Interviewer: The target is a bacterial toxin-antitoxin system protein: MRTIFAEYNPQCNSIDVYTSAGYMLRIDCWEAEKDLKITPGSDCALNTLAIDEPLEYARLYLDGNLQMWVDAEDSLEL
The starting nanobody, numbered sequentially, is: QVQLVESGGGLVQAGGSLRLSCAVSGRTDSIKSMGWFRQAPGKEREFVAGIDWSGDITYVADSAKGRFTISRDNAKNSVYLQMDSLKPEDTALYYCAAARYSIIGVNLADYDFQYWGQGTQVTVSS

In silico complex, binder last:
Amino acid sequence: MRTIFAEYNPQCNSIDVYTSAGYMLRIDCWEAEKDLKITPGSDCALNTLAIDEPLEYARLYLDGNLQMWVDAEDSLEL
Amino acid sequence: QVQLVESGGGLVQAGGSLRLSCAVSGRTDSIKSMGWFRQAPGKEREFVAGIDWSGDITYVADSAKGRFTISRDNAKNSVYLQMDSLKPEDTALYYCAAARYSIIGVNLADYDFQYWGQGTQVTVSS
Repeated sequence: MRTIFAEYNPQCNSIDVYTSAGYMLRIDCWEAEKDLKITPGSDCALNTLAIDEPLEYARLYLDGNLQMWVDAEDSLEL
Repeated sequence: QVQLVESGGGLVQAGGSLRLSCAVSGRTDSIKSMGWFRQAPGKEREFVAGIDWSGDITYVADSAKGRFTISRDNAKNSVYLQMDSLKPEDTALYYCAAARYSIIGVNLADYDFQYWGQGTQVTVSS
């Protein structure tokens, strides 16, 4: 995948990834997150990731690492 | 795991029709879009048609527009490629592919699809 950039789309609750070939990949955040084991803290962190770091969110999702990322965030809680 | 199995290929005369089928099994809830690709001898694999799972939105490559139709059957977890007005240049190995995200647009690259079938041969004689 040759990505130009990614952005969070609040209308669709999605990560929209724009490729150099001129098409778009749309990752539905609700579908991506529905089976995650998450806490209020890591849920907040994940929402921030989607908005501020959409390409990293997309990479984690495509690699199957969202749950691992969430677990790491939860291990840092107070 | 997701498994894709193509069927329906064969030999047909120019002007004829074929219908390819792709049966999907395994964790089908992870699939958001599907497509058909083809590879002729000595050429790179190219996009033919795609369908987005959420809205039944379809995309067809310019070389096949007006002749090929992609559709799906949610009850059977199957995707079909109806090929009409076949030409000798349509001769290729046809692959079914699936992705875990929606793909919006045409000229899709094969590396954006995660799951692939084995391919089914279509040969169009003049």

Designer: All structures and effects on binding here are computed predictions, not measurements.

Interviewer: Is the I104F/A109E variant a poorer binder than the starting design?

Designer: No, it is predicted to bind better, so both replacements stay. In the binder's CDR3, Phe104 keeps isoleucine's backbone hydrogen bond to target Met24 and its packing against Met24 and Arg26. Glu109 keeps a backbone bond to target Tyr23 and adds packing there. Binder Arg100 loses a bond to target Tyr61. Either replacement could explain the gain.

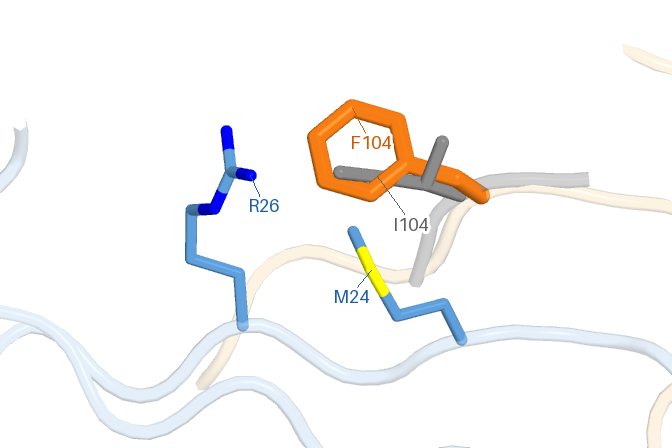
I104F beside Met24 and Arg26, with the old side chain gray, the new one orange and target residues blue. Dashes in these pictures mark polar contacts in a single prediction; some don't hold up in repeat predictions, and the text doesn't count them.

Interviewer: Would Y101A tighten or loosen the grip?

Designer: Loosen it greatly, by prediction, leaving no reliable pose. Tyr101 in CDR3 rests against target Leu25, Ile27, Tyr61 and Leu62. Alanine is probably too small to cover that hydrophobic patch.

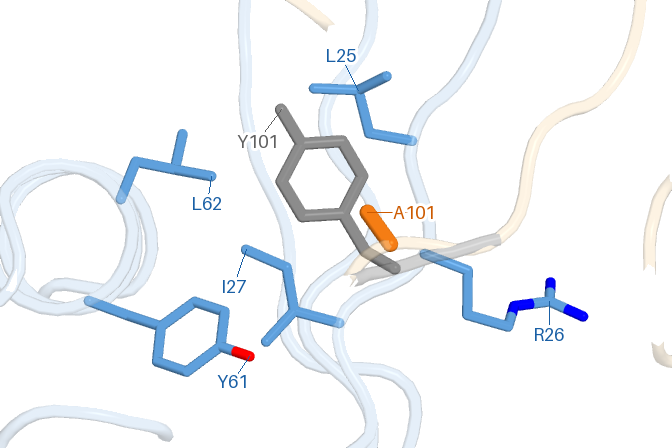
Y101A laid onto the earlier pose, near Leu25, Ile27, Tyr61 and Leu62.

Interviewer: Should F104S go into affinity maturation?

Designer: No, predicted binding falls sharply and the pose becomes uncertain. Serine could still make the backbone bond, so the likely loss is side-chain packing against target Met24 and Arg26.

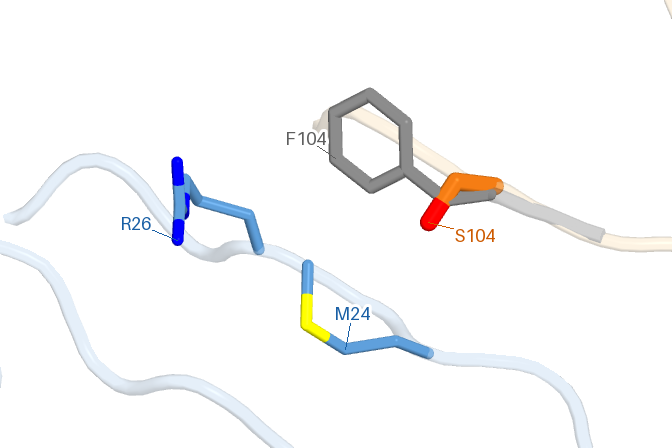
F104S beside Met24 and Arg26.

Interviewer: Is G105K/Y111R/D112E deleterious?

Designer: Yes, severely in the prediction, with no dependable pose. Within CDR3, Gly105 grazes target Tyr23, Tyr111 brushes Met1, Arg2 and Tyr23, and Asp112 hydrogen-bonds to Tyr23 while packing against it and Leu25. Crowding or added positive charge might hurt, but the effects can't be separated.

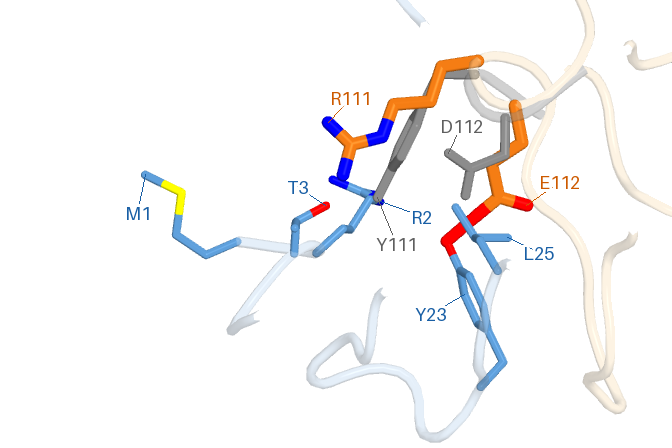
D112E and Y111R near Met1, Arg2, Tyr23 and Leu25.

Interviewer: Is I103F/Y111L beneficial, detrimental or neutral?

Designer: Strongly detrimental, as modelled, and the binder can't be placed with confidence. Ile103 in CDR3 sits against target Tyr23 and Leu25, where a ring may not fit. Losing Tyr111 could also contribute.

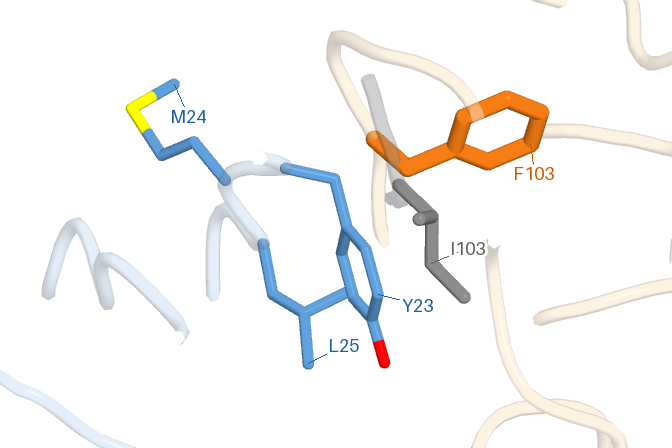
I103F beside Tyr23, Met24 and Leu25.

Interviewer: Can I order K32R/F104R without worrying about losing binding?

Designer: No, binding is expected to drop. Arg32 in CDR1 adds a salt bridge to lysine's packing against target Glu31. Arg104 keeps the Met24 contacts but replaces packing on target Arg26 with a nearby positive charge. That repulsion may outweigh the bridge.

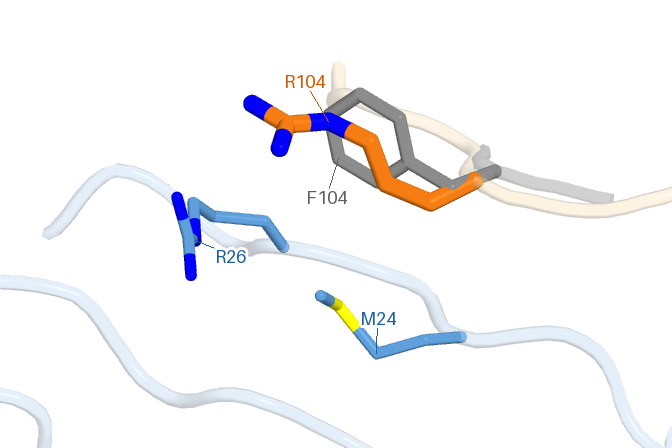
F104R beside Met24 and Arg26.

Interviewer: Is F104I/E109A/D112F a poorer binder than the best design so far?

Designer: Yes, far poorer by prediction, without a trustworthy pose. It undoes the first step and puts a bulky ring where Asp112 hydrogen-bonds to target Tyr23. Both the reversal and the ring may cost something.

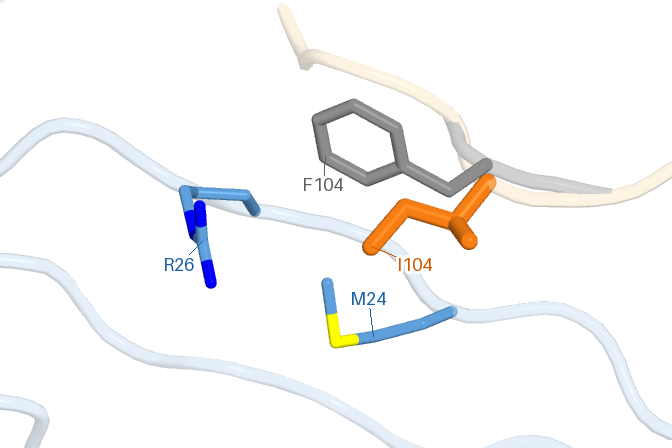
F104I laid onto the earlier pose, beside Met24 and Arg26.

Interviewer: Would D112V tighten or loosen the grip?

Designer: Neither, the prediction suggests, so Asp112 stays. Valine loses the hydrogen bond to target Tyr23 but still packs against Tyr23 and Leu25, while binder Glu109 now bonds to Tyr23 through its side chain instead of its backbone. Aspartate's bond seems dispensable here.

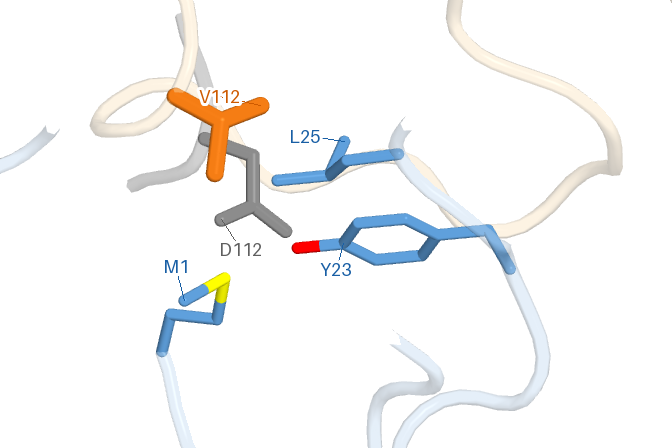
D112V near Met1, Tyr23 and Leu25.

Interviewer: Should I103V/F104N go into affinity maturation?

Designer: No, it seems to undermine predicted binding badly, and no convincing pose emerges. Valine offers target Tyr23 and Leu25 less surface, and polar asparagine replaces the ring against Met24 and Arg26. The serine result makes position 104 a plausible cause.

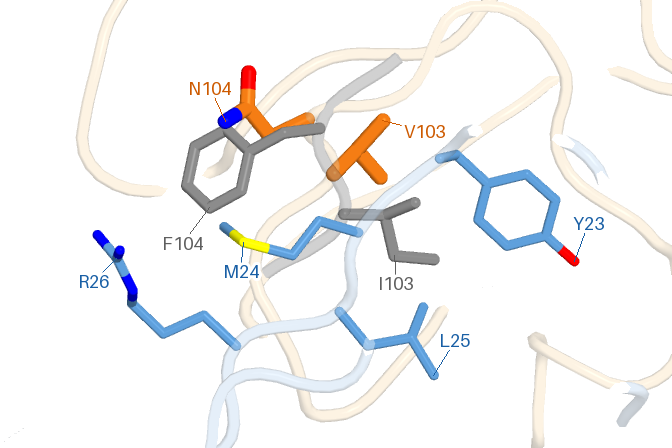
F104N and I103V laid onto the earlier pose, along Tyr23, Met24, Leu25 and Arg26.

Interviewer: Is N107I deleterious?

Designer: Yes, predicted binding suffers heavily and the pose is in doubt. Asn107 only skims target Ala21 and Tyr23, so contacts don't explain this. Perhaps it supports the shape of CDR3.

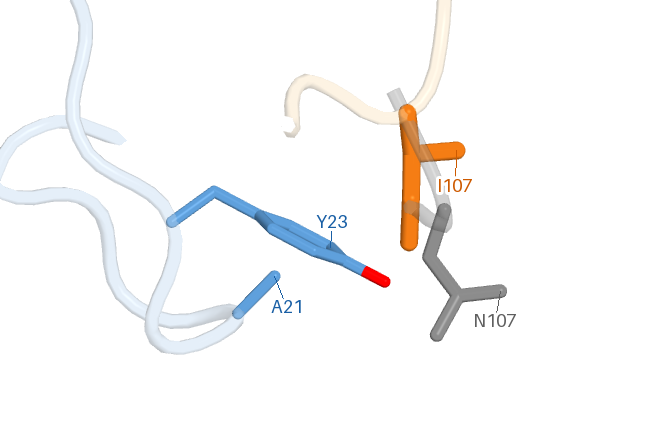
N107I near Ala21 and Tyr23.

Interviewer: Which label fits G105A/Y111D: beneficial, detrimental or neutral?

Designer: Very detrimental by prediction, with no settled pose. Both original residues touch the target only lightly. Glycine may permit a bend that alanine resists, or aspartate may be a poor substitute for the ring near target Met1.

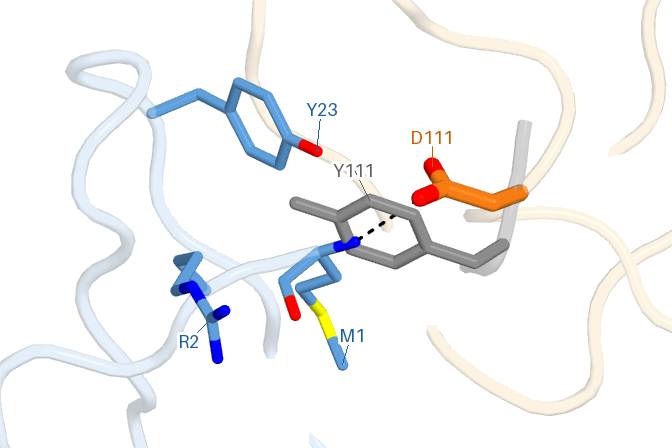
Y111D near Met1, Arg2 and Tyr23.

Interviewer: Can I order Y101T/F104V without risking binding?

Designer: No, expect a steep drop and an unreliable pose. Short, branched side chains replace the rings against the target's Leu25 patch and its Met24 and Arg26. They probably cover too little, consistent with the earlier single replacements.

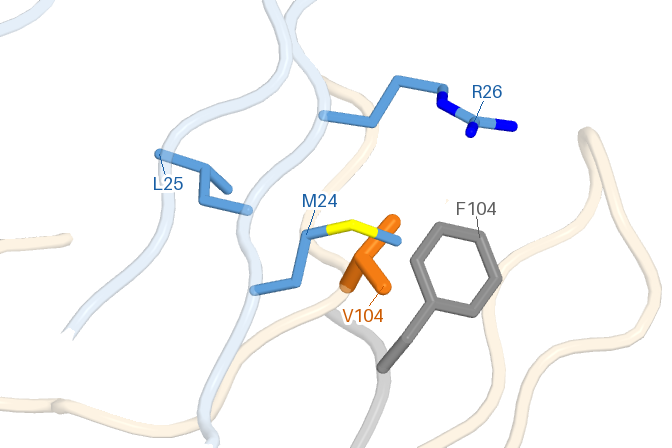
F104V near Met24, Leu25 and Arg26.

Interviewer: Is L108V a poorer binder than the best design so far?

Designer: No, it is predicted to be far better, and it carries forward. Valine packs against target Tyr23 as leucine does, and binder Tyr111 gains a hydrogen bond to the backbone of target Met1. The shorter side chain may let CDR3 settle more snugly.

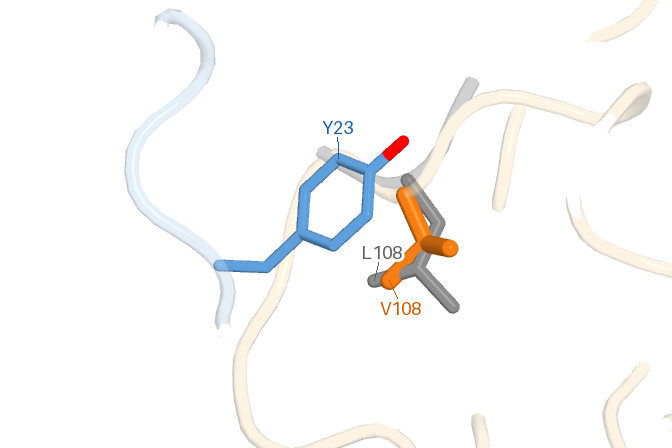
L108V beside Tyr23.

Interviewer: Would Y101F/Y111S/D112S tighten or loosen the grip?

Designer: Loosen it greatly, as computed, with no credible pose left. Phe101 keeps a ring but lacks the hydroxyl. The serines remove the side chains that bond to and pack against target Met1 and Tyr23. No single replacement can take the blame.

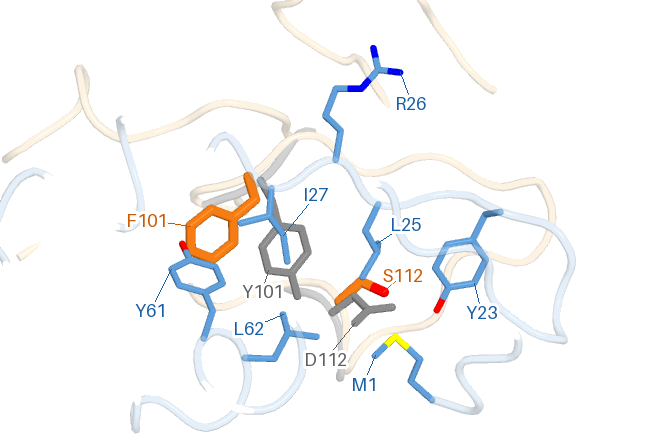
Y101F and D112S laid onto the earlier pose, near Met1, Tyr23, Leu25, Ile27, Tyr61 and Leu62.

Interviewer: Should I103V/V106H/D112F go into affinity maturation?

Designer: No, predicted binding is much weaker. Val103 still packs against target Leu25, and His106, like valine, hardly reaches Tyr23. Phe112 loses the Tyr23 hydrogen bond but extends its packing to Met1 and Leu62, while binder Tyr111 switches its bond from Met1 to target Asp63. The ring may displace its neighbor, though that isn't isolated.

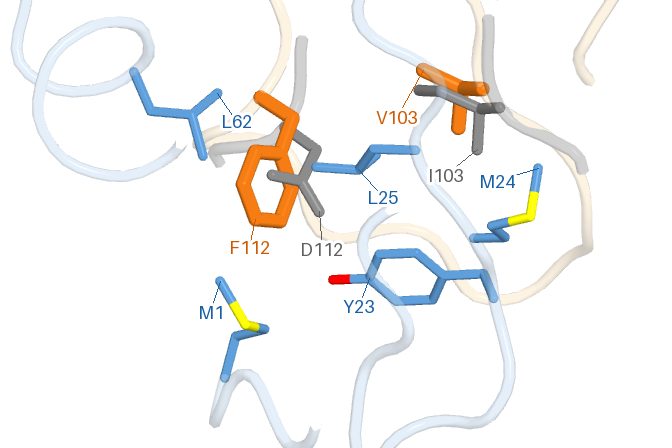
D112F and I103V near Met1, Tyr23, Leu25 and Leu62.

Interviewer: Is Y111S deleterious?

Designer: Yes, predicted binding weakens. Tyrosine's bond to and packing against target Met1 disappear, and serine makes no lasting contact. Binder Glu109 and Asp112 also lose packing on target Tyr23 and Leu25, respectively, suggesting the ring steadies this stretch.

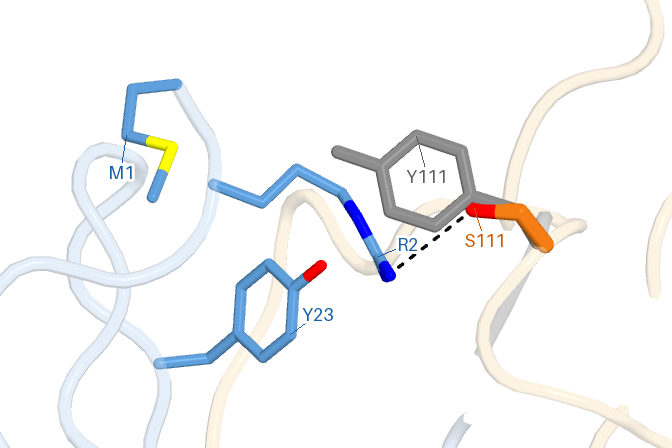
Y111S near Met1, Arg2 and Tyr23.

Interviewer: Would you label K32Y/D56G/F113Y beneficial, detrimental or neutral?

Designer: Beneficial, by prediction, so all three stay. Tyr32 keeps lysine's packing against target Glu31, and adds packing and a hydrogen bond with Asp28. Binder Ser30 gains hydrogen bonds to target Glu31 and Lys34, and binder Arg100 forms a salt bridge with Glu31. Positions 56 in CDR2 and 113 in CDR3 make no stable target contact before or after. Tyr32 is the visible candidate, but the others could act indirectly.

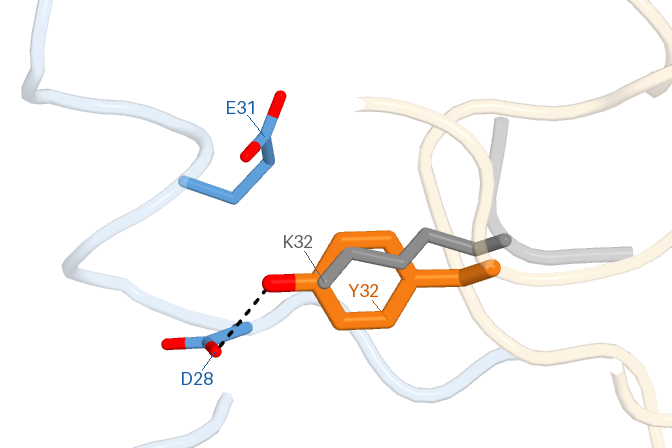
K32Y beside Asp28 and Glu31.

Interviewer: Which design comes out best overall?

Designer: The one carrying K32Y/D56G/I104F/L108V/A109E/F113Y, predicted to bind far better than the start, with a confidently modelled interface: QVQLVESGGGLVQAGGSLRLSCAVSGRTDSIYSMGWFRQAPGKEREFVAGIDWSGGITYVADSAKGRFTISRDNAKNSVYLQMDSLKPEDTALYYCAAARYSIFGVNVEDYDYQYWGQGTQVTVSS

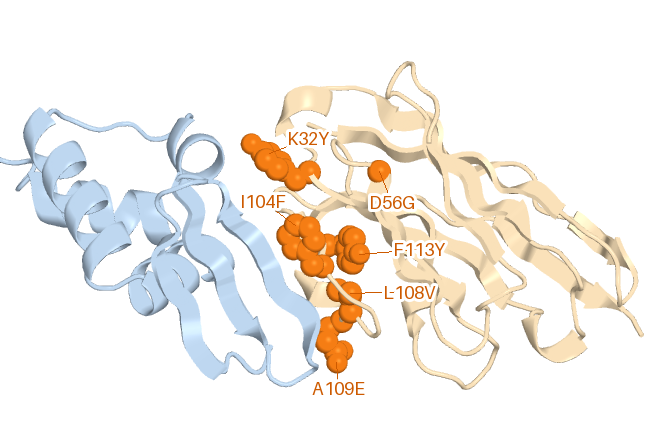
The final complex, with the target pale blue, the binder pale orange and side chains changed from the start as orange spheres.

Interviewer: What does this target want from a binder?

Designer: The predictions favor a CDR3 that pairs with the target's strand, through backbone bonds from Ser102 to Arg26 and Phe104 to Met24. They favor large hydrophobic surfaces alongside: Tyr101 over target Leu25, Ile27, Tyr61 and Leu62, Ile103 on Leu25, and Phe104 against Met24 and Arg26. Around target Tyr23, the preferred binder residues are compact Val108, Glu109 and Asp112, though valine at 112 does about as well where tried. Tyr111 supplies a ring against target Met1.

The favored design also has polar contacts: binder Tyr32, Ser30 and Arg100 meet target Asp28, Glu31 and Lys34, while binder Asp29 and Arg27 form salt bridges with Lys34 and Asp35.

The predictions argue against small side chains at binder positions 101, 104 and 111, and against isoleucine at 107. More tentatively, since these come only in combinations, they discourage positive charge facing target Arg26, rings at 103 or 112, and replacing Gly105.